# Mutations in a minibinder against a Mucilaginibacter DUF4476 domain-containing protein

Target sequence: MKKVLYTALLLALSFGAKLSAEQVRHRFEVPVHQKIQHPKQAMPDEQAHAILAAMQQKGSDGDKVLVLTAGVKDKGITTKQLTPLLKQFAADPGKLVSAKFAYPYTVDYKQYDKLKDLFADEDSKRELESYVSKHDR

Starting binder: SIEEMLEEFREIRRNMARMTSREVRERLVEVVRRYPDEFVEVLRRGDSENPDVEFIADAGPVLLEELLEEEEEEEQ

This is the structural model for those sequences.
């Protein structure tokens, strides 16, 4: 489902068409915001530690994003487990992409705004807060 | 070509720590606009062993949603 929406959206961008979010949602029959089914159970702490160790072996923030997303995708995680992972990033872009990606997989998503304190730039904090607000509905 | 597109994604992934989040987003959009058919084909195939493919598959939906919201505001 997400890949089909993503592909159609990127085709629209590829033709230089400017589409509103409303037009994209209507054209592809997507709800105003995609329903997020947050997990009820987090991964074991040892699995979170394995992700951390794997991230520490990568030399760039981009490679750390790949490790984090692969480890978190389709699994549950808590903000407590996620915090050390986000702290591995040298700069806010990797943190921000990873935090947004992990949000639908986070058990205690209502605590997510506390993660903004991990960010150096106010713009990054604002983007995280906006993302959470739009998807909390 | 697919290889050219993947090399550009790799460069973004390698340089993220020296960029702002807005710069990363804009660069990703530029690559997609330059290689639209290649991007669709790579995502359609799904190659979980290719880190460049996995990077855009995971990061892309998050980043593009915000771009559409910015364009919507400009049209208002």
């Amino acid at each position: 489902m997400k890949k089909v929406l993503y592909t159609a959206l990127l085709l629209a961008l590829s033709f230089g068409a400017k589409l509103s979010a409303e037009q994209v949602r209507h054209r592809f029959e997507v709800p105003v915001h995609q329903k997020i089914q947050h997990p009820k159970q987090a991964m074991p702490d040892e699995q979170a530690h394995a992700i951390l160790a794997a991230m520490q072996q990568k030399g760039s923030d981009g490679d750390k994003v790949l490790v984090l997303t692969a480890g978190v995708k389709d699994k549950g995680i808590t903000t407590k487990q996620l915090t050390p992972l986000l702290k591995q990033f040298a700069a806010d872009p990797g943190k921000l992409v990873s935090a947004k990606f992990a949000y639908p997989y986070t058990v205690d998503y209502k605590q997510y705004d506390k993660l903004k304190d991990l960010f150096a730039d106010e713009d990054s904090k604002r983007e995280l807060e906006s993302y959470v607000s739009k998807h909390d509905r | 070509s697919i290889e050219e597109m993947l090399e550009e994604f790799r460069e973004i992934r390698r340089n993220m720590a020296r960029m702002t989040s807005r710069e990363v987003r804009e660069r990703l959009v530029e690559v997609v606009r330059r290689y639209p058919d290649e991007f669709v084909e790579v995502l359609r195939r799904g190659d979980s062993e290719n880190p460049d493919v996995e990077f855009i598959a995971d990061a892309g939906p998050v980043l593009l949603e915000e771009l559409l919201e910015e364009e919507e505001e400009e049209e208002q």

All structures and changes in binding described here are computational predictions, not experimental observations.

## Binder helices 1 and 4

Met16→Glu replaces a binder helix 1 residue that rests on target Pro93. The result is a large predicted loss against the starting design, which remains the running best. The mutant cannot be placed reliably on the target, perhaps because a carboxylate is poorly suited to lie against a nonpolar proline ring.

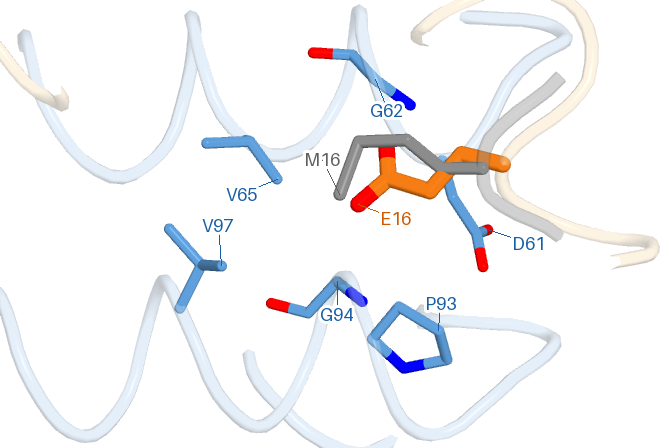
Met16→Glu overlaid on the earlier pose, with the old side chain gray, the new one orange and target residues, including Asp61 and Pro93, blue. In every panel, a dashed line is a polar contact in that particular model; the text counts only contacts that most of the models share.

Gly60→Leu adds a side chain at a helix 4 position with no stable target contact. Predicted binding is essentially unchanged. The binder shifts and its Glu75 meets target Ser20, but the leucine itself finds no partner.

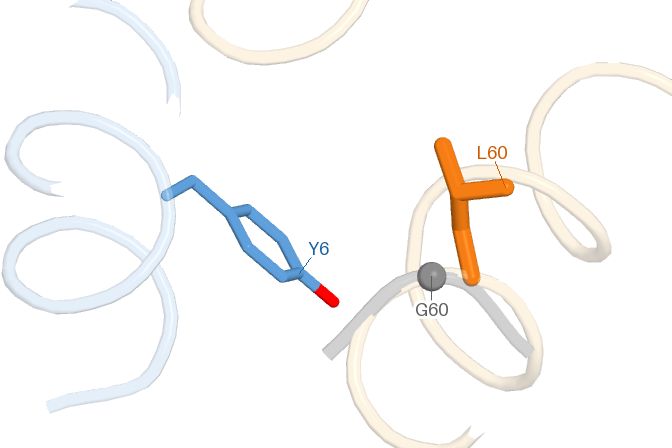
Gly60→Leu, shown with target Tyr6.

Glu72→Phe changes another helix 4 residue that lacks a consistent contact. The mutant scores level with the running best. In an altered pose, the ring lies against target Arg25 and Val32, so added contact alone need not bring a benefit.

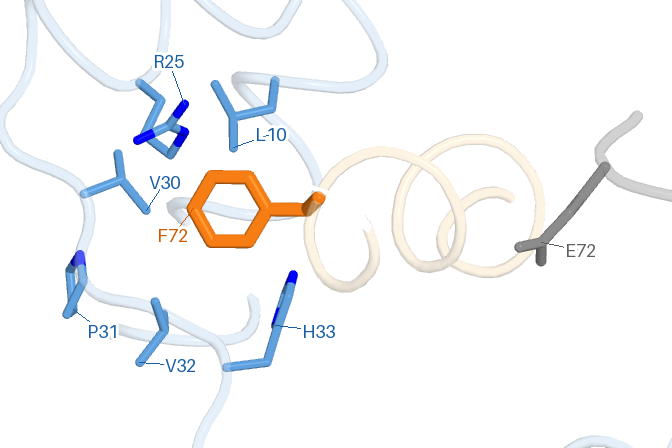
Glu72→Phe near target Arg25 and Val32, with the old binder overlaid on the new pose.

Pro51→Trp enlarges a helix 4 residue that grazes target Leu66. The modelled interaction gets much weaker. No dependable pose emerges; the indole may be too bulky here, or the proline may help shape the helix.

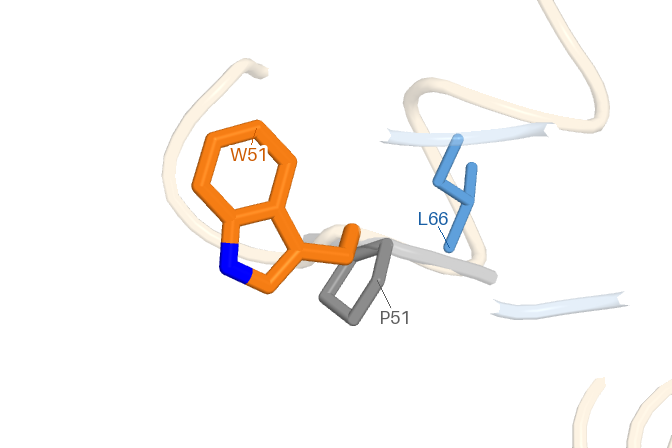
Pro51→Trp overlaid on the earlier pose beside target Leu66.

Asp58→Glu lengthens a helix 4 residue that hydrogen-bonds to target Thr69, contacts target Phe101 and forms a salt bridge with target Lys73. The predicted effect is neutral. The pose adjusts and the hydrogen bond disappears, but the retained packing and salt bridge appear to suffice.

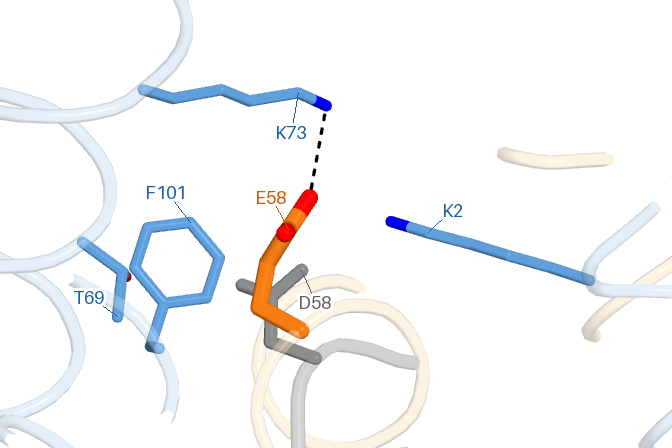
Asp58→Glu with target Thr69, Lys73 and Phe101.

## Binder helices 2 and 3 and the far end of helix 4

Val40→Glu puts a charge at a helix 3 position with no persistent target contact. Predicted binding is improved, and this mutant becomes the running best. The glutamate lies against target Leu10 and Phe28. In the shifted pose, binder Met16 adds contacts with target Asp61 and Gly94 and binder Ser21 hydrogen-bonds to target Ser124, while binder Arg13 loses its salt bridge to target Asp63. The gain may owe as much to this repositioning as to the glutamate's own contacts.

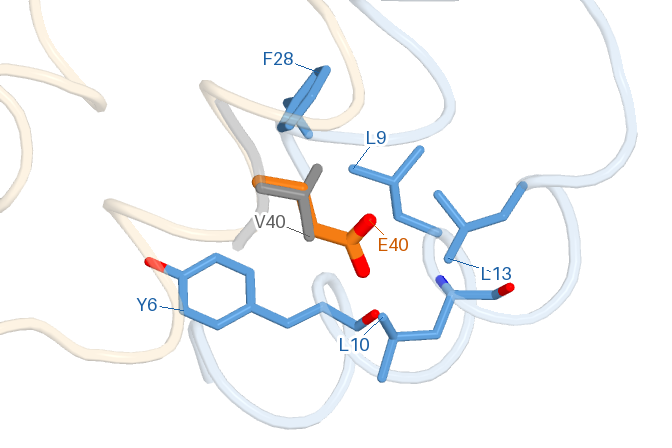
Val40→Glu near target Leu10 and Phe28, with the old binder overlaid on the new pose.

On the Glu40 background, Val24→Leu extends a helix 2 side chain that sits against target Pro93. The mutant scores below the running best. Leucine only brushes target Pro93 and Val97, and the binder moves, losing the Ser21 hydrogen bond. The compact valine probably lets this helix seat more closely.

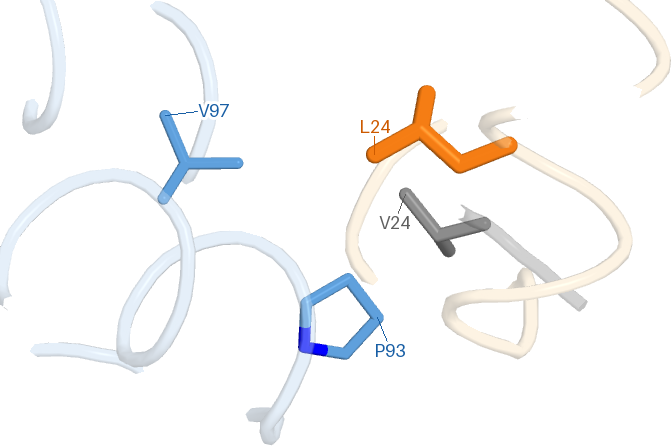
Val24→Leu with target Pro93 and Val97.

Glu69→Asp shortens a helix 4 residue in marginal contact with target Ser130 and Lys134. There is no appreciable predicted change. Aspartate forms a salt bridge with target Lys134 in an adjusted pose, suggesting that either acid serves here.

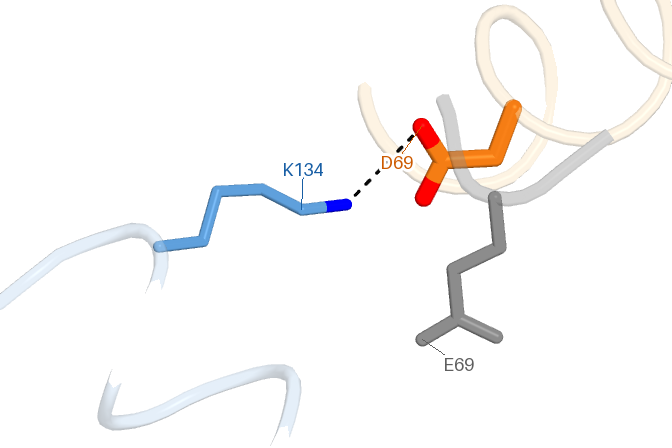
Glu69→Asp beside target Lys134, with the old binder overlaid on the new pose.

Arg33→Ser trims a helix 2 residue that skims target Ala17, Lys18, Leu19 and Ala21. Predicted binding is reduced. Serine makes no lasting contact, and the binder's Met16 parts from target Asp61 and its Ser21 from target Ser124. The arginine may help set the pose despite its light contacts.

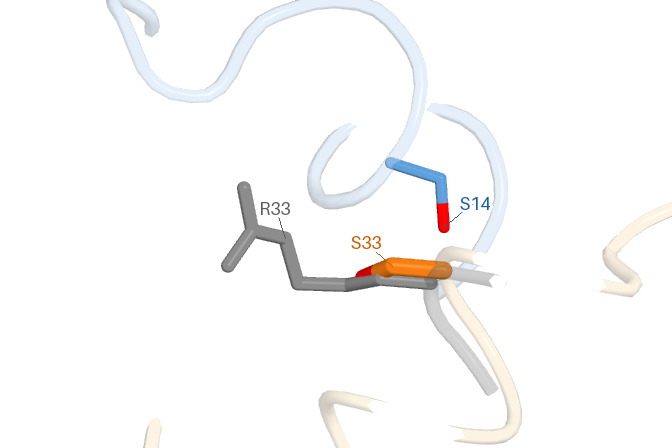
Arg33→Ser with target Ser14, the old binder overlaid on the new pose.

Glu40→Leu exchanges the glutamate lying against target Leu10 and Phe28 for a hydrophobic residue. The predicted effect is negative, so Glu40 stays. The pose changes and leucine holds no target contact. Since both valine and leucine score below glutamate, charge or polarity seems to matter more here than hydrophobicity.

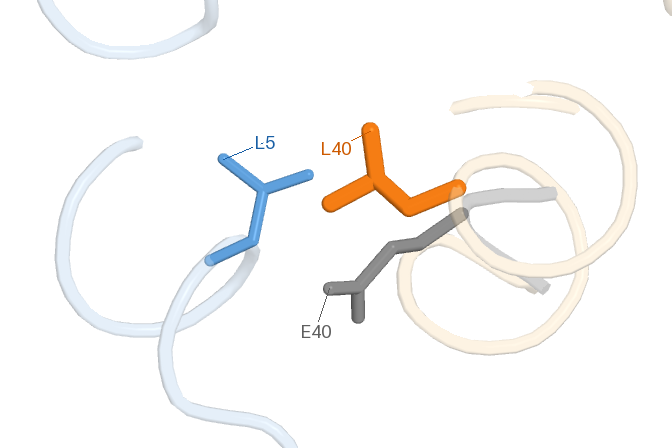
Glu40→Leu with target Leu5, the old binder overlaid on the new pose.

## Binder positions near target Lys73, Ser124 and Val24

Ala57→Lys introduces a long, basic side chain at a helix 4 position that does not engage the target. A large predicted gain follows, making Val40→Glu/Ala57→Lys the running best. The lysine only grazes target Lys73, a like charge, which does not explain the result. The benefit may be indirect: the binder resettles with its Arg25 against target Glu127, its Asp58 against target Thr69 and its Glu71 against target Leu19, although its Phe55 leaves target Thr69.

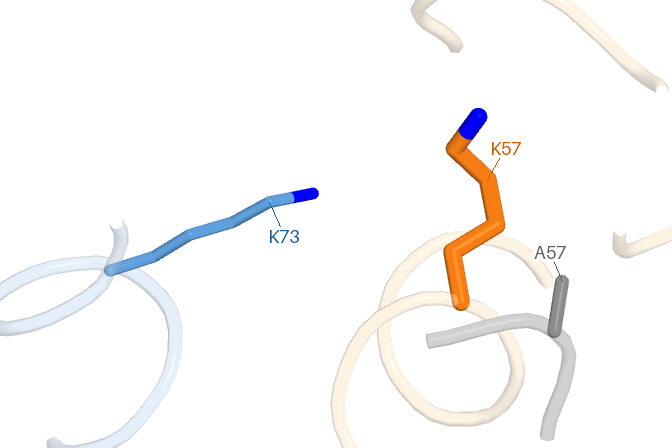
Ala57→Lys beside target Lys73.

Ser21→Thr adds a methyl group to the helix 2 residue that hydrogen-bonds to target Ser124. The modelled interaction gets weaker. Threonine bonds to target Glu127 instead and presses against target Asp92, Pro93 and Leu96, while binder Asp58 loses its packing with target Thr69. The branched side chain may fit this site less well than serine.

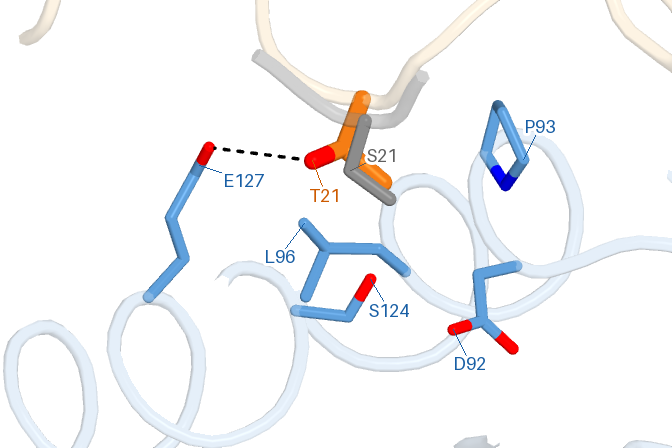
Ser21→Thr among target Asp92, Pro93, Leu96, Ser124 and Glu127.

Leu67→Ala shortens a helix 4 residue that rests on target Val24. This gives a predicted loss. Alanine does not reach the target, and as the binder moves, its Leu64 leaves target Phe28 and its Glu71 leaves target Leu19. Leu67 probably helps anchor this stretch through hydrophobic packing.

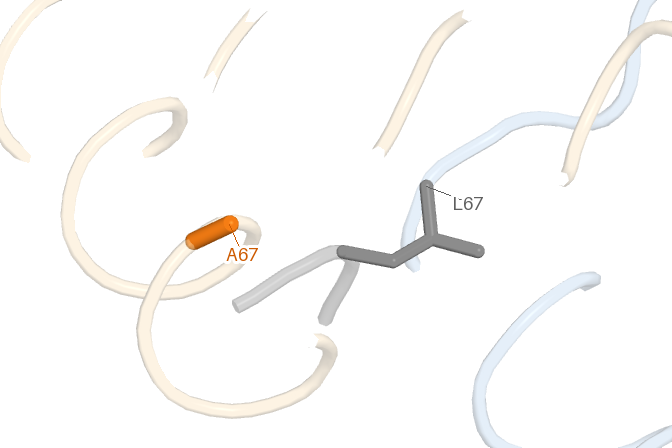
Leu67→Ala with the old binder overlaid on the new pose and no target residue close enough to draw.

## Binder positions near target Gly62 and Arg27

Arg13→Ser removes a long helix 1 side chain that lies across target Gly62 and Leu66. Predicted binding is sharply reduced. Serine makes only glancing contact with target Gly62 and Asp63, and the packing that accompanied Lys57 is lost. Arginine no longer forms a salt bridge in the running best, so its value likely lies in its reach and packing surface.

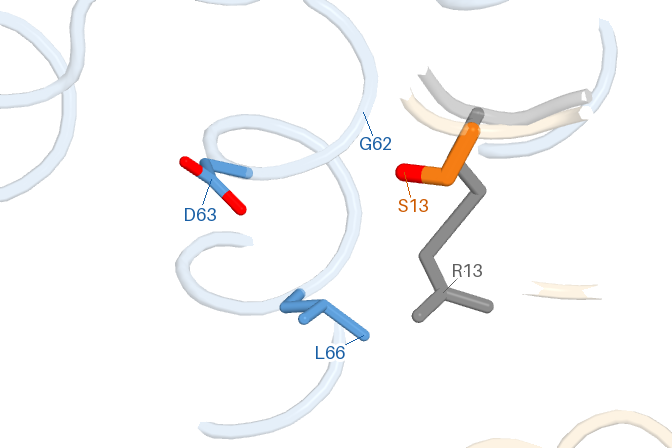
Arg13→Ser with target Gly62, Asp63 and Leu66.

Asp37→His replaces the helix 3 residue that forms a salt bridge with target Arg27. The mutant scores far below the running best. Histidine finds no stable partner, the pose changes, and binder Phe39 separates from target Phe28. The charge pair appears to hold this helix in place, a role a largely neutral histidine is unlikely to fill.

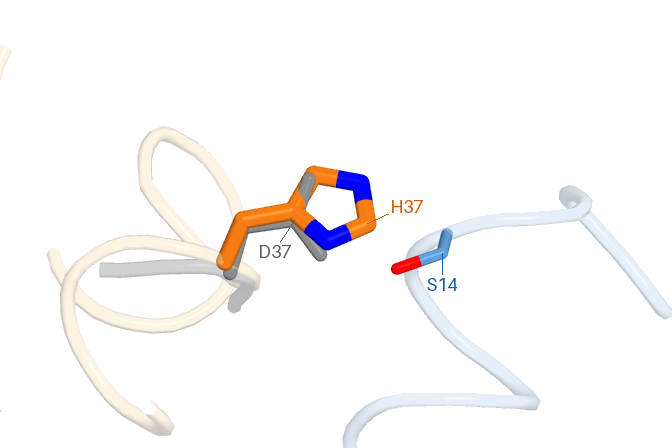
Asp37→His with target Ser14, the old binder overlaid on the new pose.

## Binder helix 4, its preceding loop and helix 2

Ala59→Leu enlarges a helix 4 residue that has no regular contact with the target. The modelled interaction gets stronger, and the mutation joins Glu40 and Lys57 in the running best. Leucine reaches target Val97 and Phe101 without disturbing the pose, probably covering a hydrophobic patch that alanine is too short to touch.

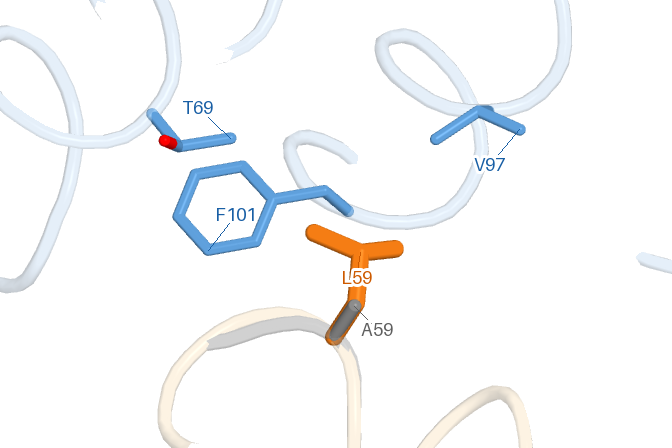
Ala59→Leu with target Thr69, Val97 and Phe101.

Glu74→Tyr alters a residue near the end of helix 4 that pairs with target Lys18. Predicted binding stays about the same. The salt bridge goes and tyrosine adds no contact, suggesting that this peripheral pair contributes little.

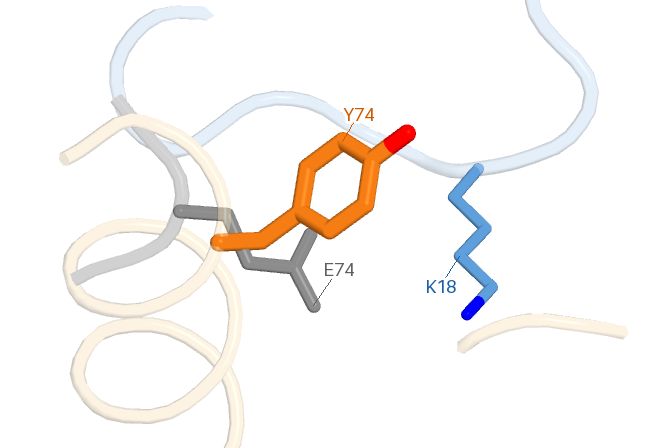
Glu74→Tyr beside target Lys18.

Arg45→Asn changes a loop residue with no sustained target contact. The mutant scores on a par with the running best. Asparagine also stays unengaged. Binder Arg44 gains a hydrogen bond to the backbone of target Arg27 while binder Glu54 loses its salt bridge to target Lys73, changes that may offset each other.

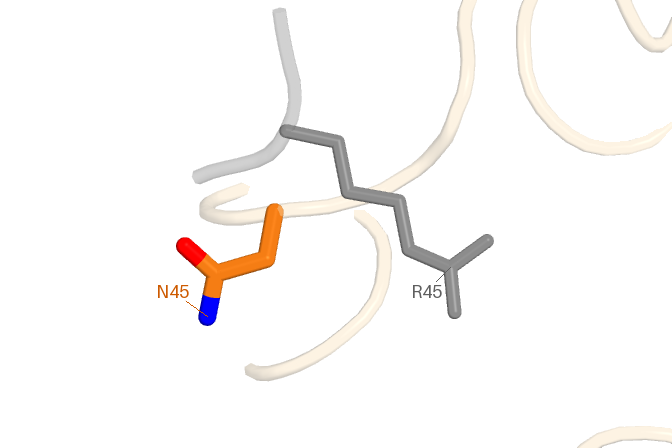
Arg45→Asn, with no target residue near enough to show.

Ser21→Asn places an amide at the helix 2 position bonded to target Ser124. The predicted effect is strongly negative. Asparagine keeps that hydrogen bond and contacts target Pro93 and Leu96, but the binder shifts, pulling its Met16 off target Pro93 and undoing the packing of its Arg25 with target Glu127 and its Glu40 with target Arg27. Together with the threonine mutant, this suggests little room for anything larger than serine.

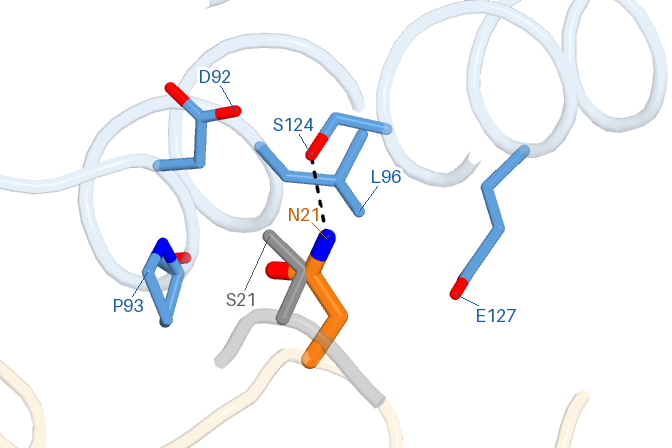
Ser21→Asn among target Pro93, Leu96, Ser124 and Glu127.

## The whole interface

The best design overall is Val40→Glu/Ala57→Lys/Ala59→Leu, which has a confidently modelled interface and a large predicted gain over the start.

Final binder: SIEEMLEEFREIRRNMARMTSREVRERLVEVVRRYPDEFEEVLRRGDSENPDVEFIKDLGPVLLEELLEEEEEEEQ

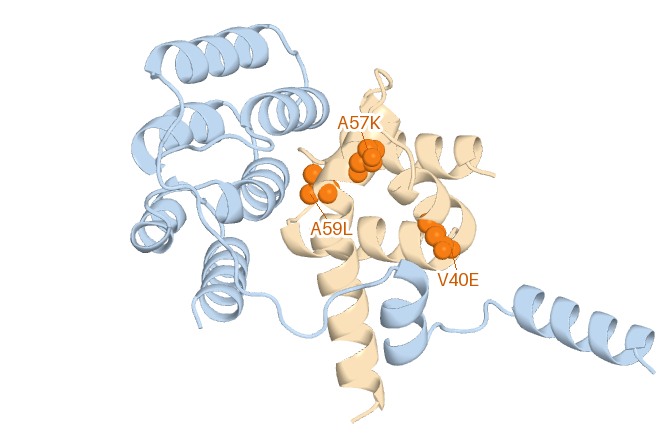
The final complex, with the target pale blue, the binder pale orange and the side chains from Val40→Glu/Ala57→Lys/Ala59→Leu as orange spheres.

The predictions favor a binder that covers the target's nonpolar patches with side chains of matching size: binder Met16 and a compact Val24 on target Pro93, binder Leu59 on target Val97 and Phe101, and binder Leu67 on target Val24. They also favor the long binder Arg13 across target Gly62 and Leu66, and the small binder Ser21 bonded to target Ser124.

Acids are preferred at binder positions 37 and 40, both of which pair with target Arg27 in the final model. Either acid serves at binder positions 58 and 69, opposite target Lys73 and Lys134 respectively. Lysine is favored over alanine at binder position 57, apparently through its influence on the pose.

In the binder, the predictions argue against enlarging Ser21 or Val24, putting glutamate at position 16 or tryptophan at position 51, truncating Arg13, Arg33 or Leu67, and removing the acids at positions 37 and 40. Aromatic rings at positions 72 and 74 bring no predicted benefit.